Changes to a minibinder against RecO

The target is the DNA repair protein RecO from the Parcubacteria group, possibly a single domain of it.

Target sequence: MKSVEGIILKKTPRREADSVFTLYTKEHGLMHLQAKGVRKQTAKLKAGLSVFNWVELFYVPAKYLPIATDFKVKDDFKVVKNDIKRLKLASFLAHVMNRVFEPGLSDPAVWWSVLGYFNDINHPDLAREGMIKLVYSWCYRMLVLNGLKPPHSITGNLKSSTEFKNIVDGLFEYHFGINISKLI

Starting binder sequence: MSKEDKEIIDAAYRKIYAEAFLRIIKSKDFAELVKLLDILDEKEEEIIELERRLRRRERRRRR

Structure prediction before any mutation:
């Protein structure tokens, strides 16, 4: 029996009460797994496989996709789940991860940045300005980790917050086709 | 890498990201924020280099 540690980014219902889960995992990067007979599960088990839960997921290999057999919830990020604005920030990260990364490309720096992002946006006392700083800091980190760090001659001479956001916005749009400001 | 080596790398990353939160939130403007992000980048490069050294050491020990 194998296990992965990850955050659930997406759940896609299937016929016969099955579901496909997309996780970003510490061990294997982006990963897809299926769960058989999910509608027969108790409400507790369904809640454990909720989108944006941090889990340890147990699975077995199978012909189509690995089959989830068990899980342990490490954090359900309740503050995020009870705030629509924070849910948009979590959904933004999920969108970036699905667009930028292929399955099987694990990277410890990426994993810790994703986990850190969820921990950060789950802090109960965040003003909107703090949320924006956290999002743009994470986006900057994603540029760095993908070899797209802005030149020091540009970042060392910033005159305003608008200038930094414009640089990061431009690079995300150009390289990933993602409009940060529209999604958060 | 060994289990102990992985724990060392994990702890280093956890420390960086835990410490960064308050500094990011408390930054006065984005010029200060960028300086902080550059420092975090430097610290993360050190972890990446440490990981490379641990992997090279493991290969030599395993022939």
């Amino acid at each position: 029996m194998k296990s992965v540690e990850g955050i659930i980014l997406k759940k896609t219902p299937r016929r016969e009460a099955d579901s496909v889960f997309t996780l970003y995992t510490k061990e294997h990067g982006l990963m897809h797994l299926q769960a058989k007979g999910v509608r027969k599960q108790t409400a507790k088990l369904k809640a454990g496989l909720s989108v944006f839960n941090w889990v340890e997921l147990f699975y077995v290999p199978a012909k189509y996709l690995p089959i989830a057999t068990d899980f342990k919830v490490k954090d359900d990020f309740k503050v995020v789940k009870n705030d629509i604005k924070r849910l948009k920030l979590a959904s933004f990260l999920a969108h970036v991860m699905n667009r930028v990364f292929e399955p099987g490309l694990s990277d410890p720096a990426v994993w810790w940045s994703v986990l850190g992002y969820f921990n950060d946006i789950n802090h109960p006392d965040l003003a909107r300005e703090g949320m924006i700083k956290l999002v743009y800091s994470w986006c900057y980190r994603m540029l760095v980790l993908n070899g797209l760090k802005p030149p020091h001659s540009i970042t060392g001479n910033l005159k305003s917050s608008t200038e930094f956001k414009n640089i990061v916005d431009g690079l995300f749009e150009y390289h990933f086709g993602i409009n940060i400001s529209k999604l958060i | 890498m060994s289990k102990e080596d992985k724990e060392i790398i994990d702890a280093a990353y956890r420390k960086i990201y835990a410490e960064a939160f308050l500094r990011i939130i408390k930054s006065k403007d984005f010029a200060e924020l960028v300086k902080l992000l550059d420092i975090l980048d430097e610290k993360e490069e050190e972890i990446i280099e440490l990981e490379r050294r641990l992997r090279r050491r493991e290969r030599r020990r395993r022939r």

All structures and binding outcomes described here are computed predictions, not measurements.

The first trial makes p.Tyr13Thr and p.Phe21Ser in the first helix of the starting binder, which serves as the initial reference. Tyr13 lies against the target's Pro108, Ala109 and Trp112, and Phe21 against its Asp120, His123, Leu126 and Leu134. The binder bearing both changes is predicted to engage the target far less tightly than the reference does. It cannot be placed reliably, probably because small polar side chains leave bare the surfaces that the rings covered.

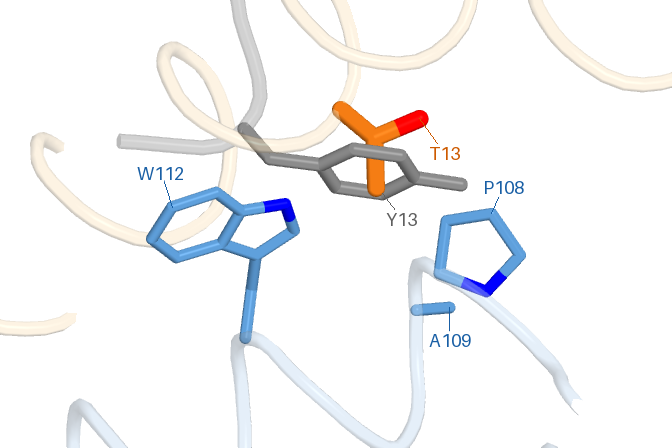
The p.Tyr13Thr change beside target Pro108, Ala109 and Trp112, with the old side chain gray, the new one orange and target residues blue. Dashes in these pictures mark polar contacts in a single prediction; some don't hold up in repeat predictions, and the text doesn't count them.

The second trial combines p.Asp10Val, p.Phe21Tyr and p.Leu33Asn. Asp10 forms a salt bridge with the target's Lys26 and touches its Trp112, Phe21 sits as just described, and Leu33, in the second helix, grazes target Ser137. Where these changes are made, predicted affinity falls steeply. No dependable binding arrangement emerges. The added hydroxyl may suit the target's leucines poorly, but the lost salt bridge or the polar Asn33 could equally be responsible.

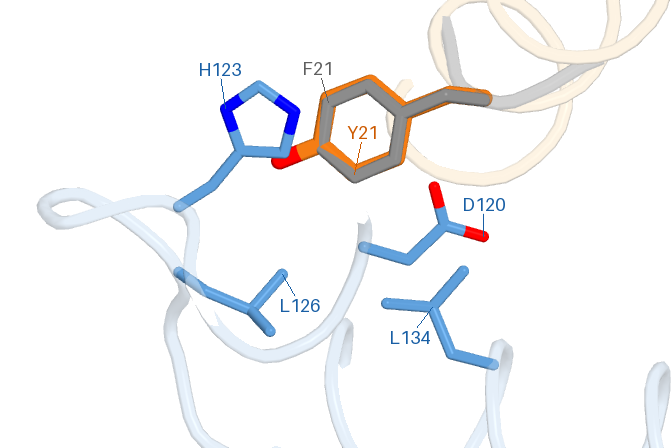
The p.Phe21Tyr change with target Asp120, His123, Leu126 and Leu134.

The third trial makes p.Glu44Thr in the second helix, where the glutamate only brushes the target's Ala109, Arg141 and Leu145. One would expect this variant, compared with the reference, to bind much more tightly. Thr44 hydrogen-bonds to target Arg141, and binder Asp41 gains contact with target Val144. A short, uncharged side chain plausibly fits this partly hydrophobic spot better than a long acid. The variant becomes the reference.

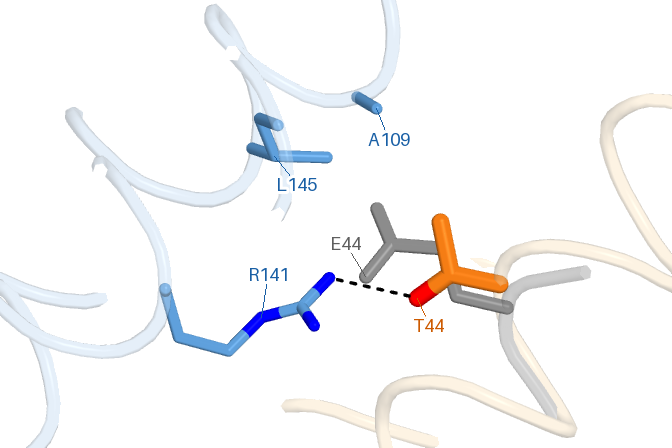
The p.Glu44Thr change with target Ala109, Arg141 and Leu145.

The fourth trial pairs p.Phe30Tyr with p.Leu40Tyr, both in the second helix. Phe30 rests on the target's Ser161, Phe164 and Lys165, while Leu40 just reaches its Arg141. Once both are in the sequence, affinity is expected to be higher. Tyr30 keeps Ser161 and Phe164 and meets target Lys133 in place of Lys165, Tyr40 finds no lasting partner, and binder Tyr17 gains target Gly116. The contacts do not settle which change helps, and both are carried forward.

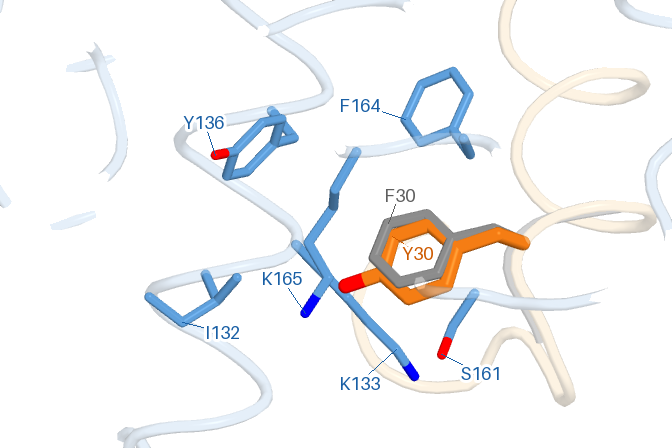
The p.Phe30Tyr change with target Lys133, Ser161, Phe164 and Lys165.

The fifth trial makes p.Asp10Leu, p.Tyr13Phe and p.Tyr17Asn along the first helix. Asp10 pairs with target Lys26, Tyr13 covers target Pro108 and Ala109, and Tyr17 spans target Ser113, Gly116 and Arg141; each also touches target Trp112. On this prediction, the combination would make binding stronger. Leu10 now meets the target's Trp54, Phe13 lies on its Trp112, Leu115 and Gly116, and Asn17 hydrogen-bonds to its Asn119 and Asp120. Binder Ile9 arrives at Trp112 as Arg14 leaves. The helix seems to settle with nonpolar groups on the tryptophans and an amide facing polar partners, though no single change can be credited. This is the new reference.

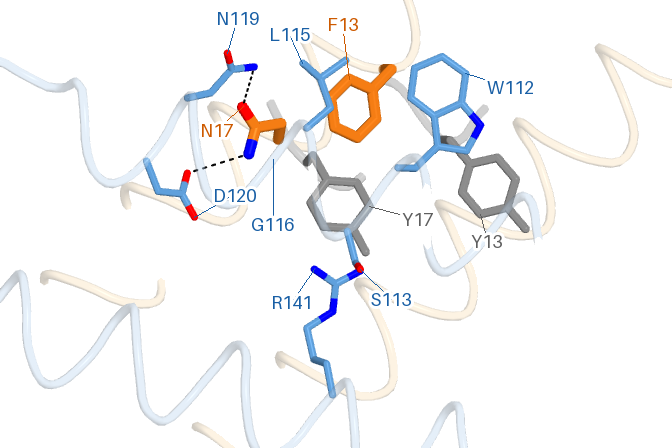
The p.Tyr17Asn and p.Tyr13Phe changes with target Trp112, Leu115, Gly116, Asn119 and Asp120.

The sixth trial introduces p.Tyr30His, p.Leu37Ile and p.Ile48Arg. In the reference, Tyr30 contacts the target's Leu158, Ser160, Ser161 and Phe164, Leu37 its Ser137, Tyr140 and Arg141, and Ile48 its Pro108, Ala109 and Trp112. If these changes are applied, predicted binding goes down sharply. The complex has no trustworthy geometry. A charge on the nonpolar patch under position 48 is one likely cost, and the smaller, more polar ring at 30 another.

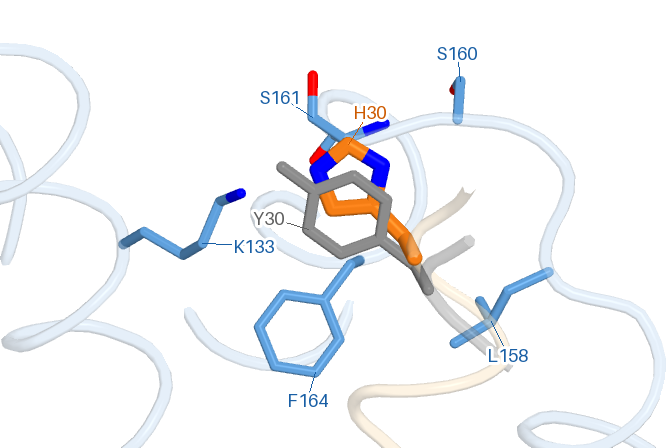
The p.Tyr30His change, overlaid on the reference's pose, with target Leu158, Ser160, Ser161 and Phe164.

The seventh trial makes p.Glu51Thr, replacing a second-helix glutamate that forms a salt bridge with target Lys26. The binder bearing it is predicted to engage the target less tightly than the reference does. Thr51 holds no persistent contact, and binder Phe13 and Ile24 lose some of theirs. Threonine is short and neutral, so the missing charge pair is the simplest explanation.

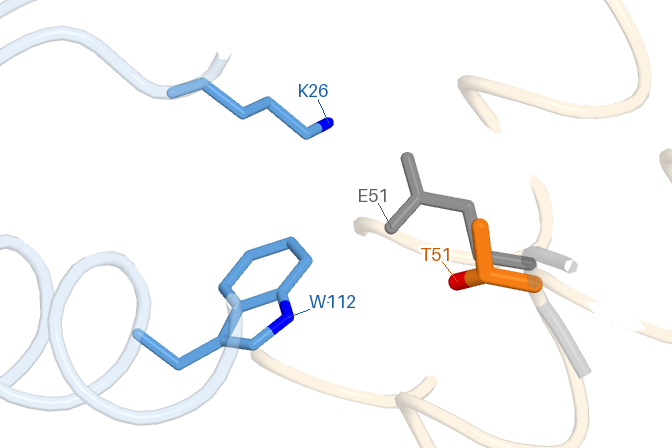
The p.Glu51Thr change with target Lys26 and Trp112.

The eighth trial combines p.Ile25Leu and p.Ile47Trp. Ile25, late in the first helix, touches the target's Gly130 and Leu134 and makes a backbone hydrogen bond to its Lys133; Ile47, in the second, leans on target Trp112. Where both are made, modelled affinity drops a long way. Leu25 adds target Leu126 but loses the hydrogen bond, and Trp47 stays on Trp112 while binder Thr44 comes off it. Binder Leu37 also leaves target Arg141. Crowding by the large indole may contribute, as may the lost bond.

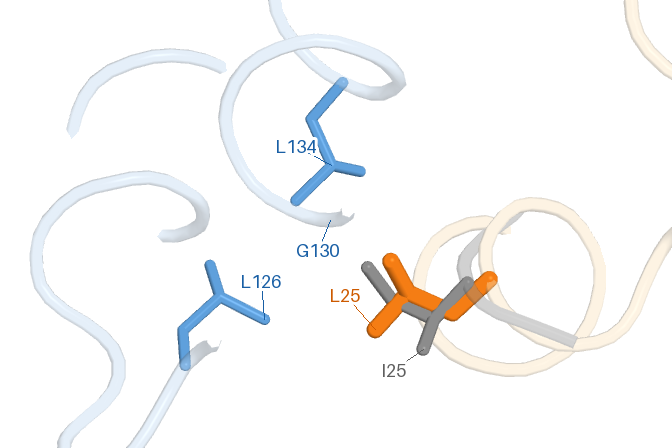
The p.Ile25Leu change with target Leu126, Gly130 and Leu134.

The ninth trial makes p.Tyr40Leu and p.Arg55Lys. Tyr40 by now lies against target Arg141, and Arg55 sits near the like charge of target Lys26. One would expect this variant to bind about as tightly as the reference. Leu40 keeps the Arg141 contact, suggesting that a ring is unnecessary there, and Lys55 has no regular partner. Binder Asn17 loses target Asn119, and binder Ile24 loses target Leu134 and Ser137, at no evident net cost. The reference stays.

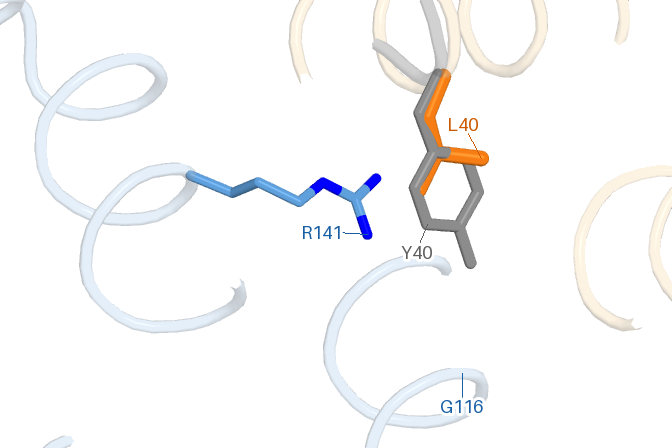
The p.Tyr40Leu change with target Gly116 and Arg141.

The tenth trial makes p.Tyr30Lys alone, removing the ring that sits among the target's Leu158, Ser160, Ser161 and Phe164. Once lysine is in the sequence, affinity is expected to be far lower. The binder's position becomes uncertain. A flexible cation probably cannot replace a ring against Leu158 and Phe164, and the target's nearby Lys133 and Lys165 may repel it.

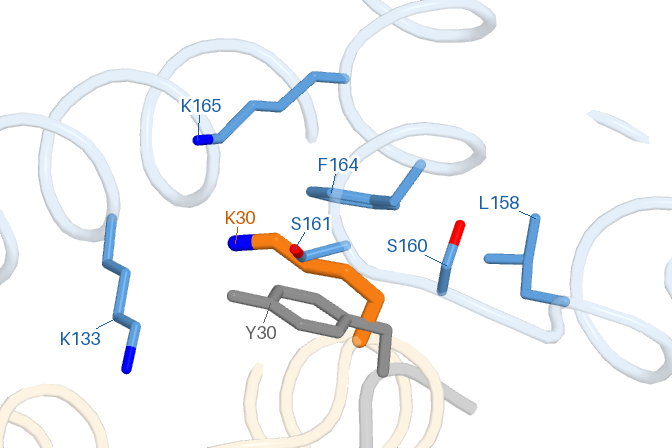
The p.Tyr30Lys change with target Lys133, Leu158, Ser161, Phe164 and Lys165.

The eleventh trial joins p.Ser27Thr to p.Tyr40Leu. Ser27, in the loop between the helices, makes a backbone hydrogen bond to target Lys133, and Tyr40 touches target Arg141. On this prediction, the pair would leave binding essentially no different. Both contacts survive, binder Ala31 gains target Gly156, and the ninth trial's losses recur. A bond through the backbone presumably tolerates the extra methyl group. Neither change is kept.

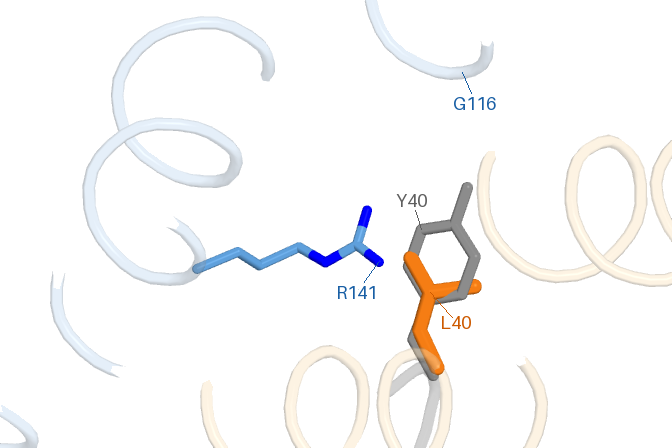
The p.Tyr40Leu change with target Gly116 and Arg141.

The twelfth trial makes p.Tyr40Leu with p.Arg55Glu, replacing the ring at target Arg141 and reversing the charge near target Lys26. If both are applied, computed binding stays roughly flat. Leu40 again touches Arg141, while Glu55 forms no stable pair with Lys26. With arginine, lysine and glutamate faring alike, position 55 appears too peripheral for its charge to matter. The reference is retained.

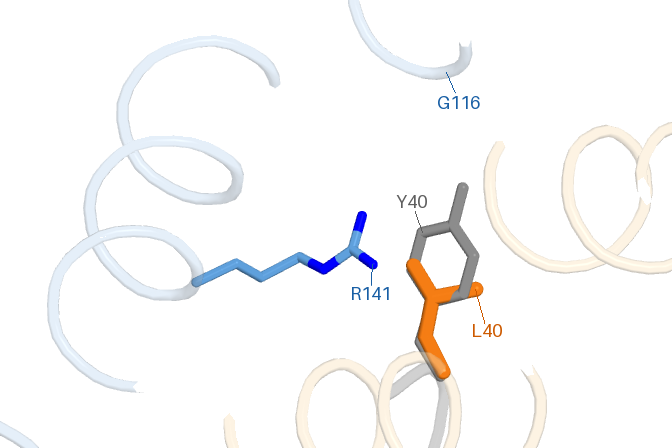
The p.Tyr40Leu change near target Gly116 and Arg141.

The thirteenth trial combines p.Phe13Leu and p.Asp41Phe. Phe13 covers the target's Trp112, Leu115 and Gly116, and Asp41 forms a salt bridge with its Arg141. The binder bearing these changes is predicted to engage the target far less tightly than the reference does. No convincing bound structure results. Losing the ring at 13 could be costly, as could trading a small charged partner of Arg141 for a bulky one without charge.

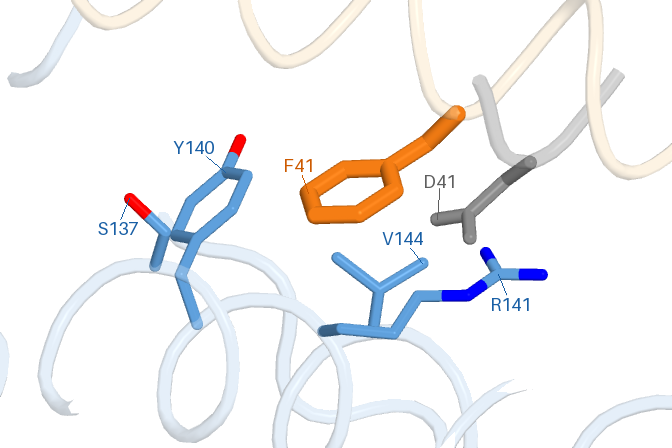
The p.Asp41Phe change with target Ser137, Tyr140, Arg141 and Val144.

The fourteenth trial makes p.Ile24Thr, p.Tyr30His and p.Glu51Met. Ile24 rests on the target's Lys133, Leu134 and Ser137, Tyr30 occupies the site by its Leu158 and Phe164, and Glu51 pairs with its Lys26. Where these are made, predicted affinity plunges. The binder again cannot be positioned with confidence. Less nonpolar coverage and the missing salt bridge probably add up, though their shares are unknown.

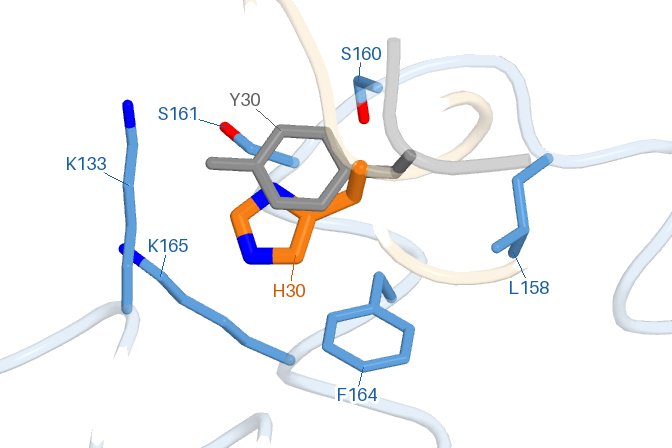
The p.Tyr30His change with target Leu158, Ser160, Ser161 and Phe164.

The fifteenth trial makes p.Tyr40Asn, exchanging the ring beside target Arg141 for a small amide. One would expect this variant to bind more weakly than the reference. Asn40 hardly reaches Arg141, binder Leu37 loses that residue too, and binder Leu33 leaves target Phe164, although binder Asp38 gains a hydrogen bond to target Tyr140. Since leucine seems tolerated, position 40 probably needs nonpolar bulk more than aromaticity.

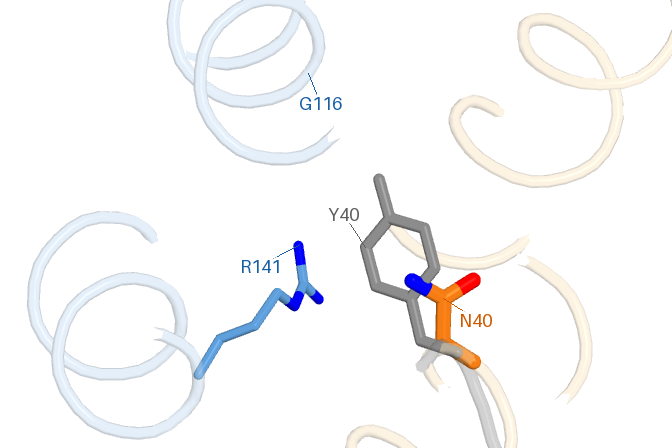
The p.Tyr40Asn change with target Gly116 and Arg141.

The sixteenth trial introduces p.Phe13Tyr, p.Asn17Arg and p.Asp41Leu. Phe13 lies on the target's Trp112, Leu115 and Gly116, Asn17 hydrogen-bonds to its Asn119 and Asp120, and Asp41 pairs with its Arg141. Once these are in the sequence, affinity is expected to be lower. Tyr13 hydrogen-bonds to the target backbone at Trp112 and Gly116. Arg17 forms a salt bridge with Asp120 but approaches the positive Arg141, while Leu41 touches target Arg141, Val144 and Leu145. Adding a cation near Arg141 while removing its acidic partner may outweigh the new contacts.

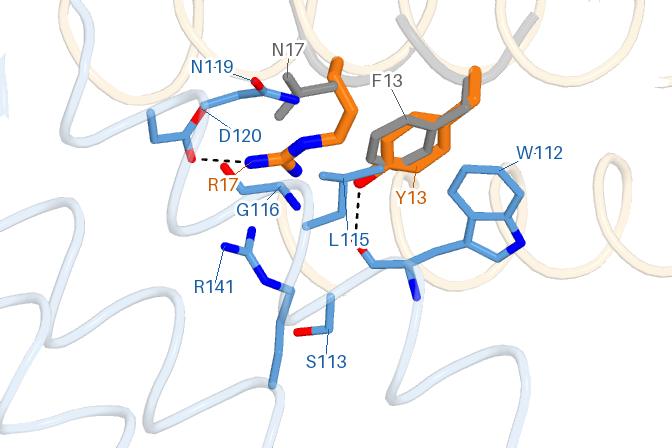
The p.Phe13Tyr and p.Asn17Arg changes with target Trp112, Gly116, Asn119, Asp120 and Arg141.

The best design overall is that of the fifth trial, carrying p.Asp10Leu, p.Tyr13Phe, p.Tyr17Asn, p.Phe30Tyr, p.Leu40Tyr and p.Glu44Thr. It is predicted to bind far more tightly than the starting binder, with a confidently modelled interface.

Final binder sequence: MSKEDKEIILAAFRKINAEAFLRIIKSKDYAELVKLLDIYDEKTEEIIELERRLRRRERRRRR

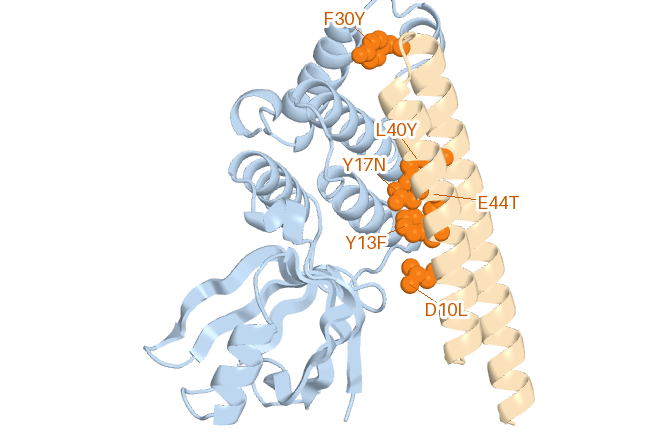
The whole final complex, with the target pale blue, the binder pale orange and side chains that differ from the start as orange spheres.

The predictions favor a binder that covers the target's nonpolar patches with close-fitting side chains. Binder Ile9, Phe13, Thr44, Ile47 and Ile48 surround target Trp112, and Leu10 meets target Trp54. Binder Phe21, Ile24 and Ile25 cover target Leu134, Tyr30 sits by target Leu158 and Phe164, and Leu37 lies on target Tyr140. Between these patches, the favored design places an amide at 17 for the target's Asn119 and Asp120, and acids at 38, 41 and 51 for its Lys149, Arg141 and Lys26.

The firmest preferences, each from a lone change, are threonine over glutamate at binder position 44, tyrosine over lysine at 30, glutamate over threonine at 51, and tyrosine over asparagine at 40, where leucine also appears to serve. Position 55 looks permissive, and 27 accepts serine or threonine. On the weaker evidence of combined changes, the predictions favor keeping a ring at 13, phenylalanine at 21 and aspartate at 41, and avoiding histidine at 30, tryptophan at 47, and arginine at 17 or 48.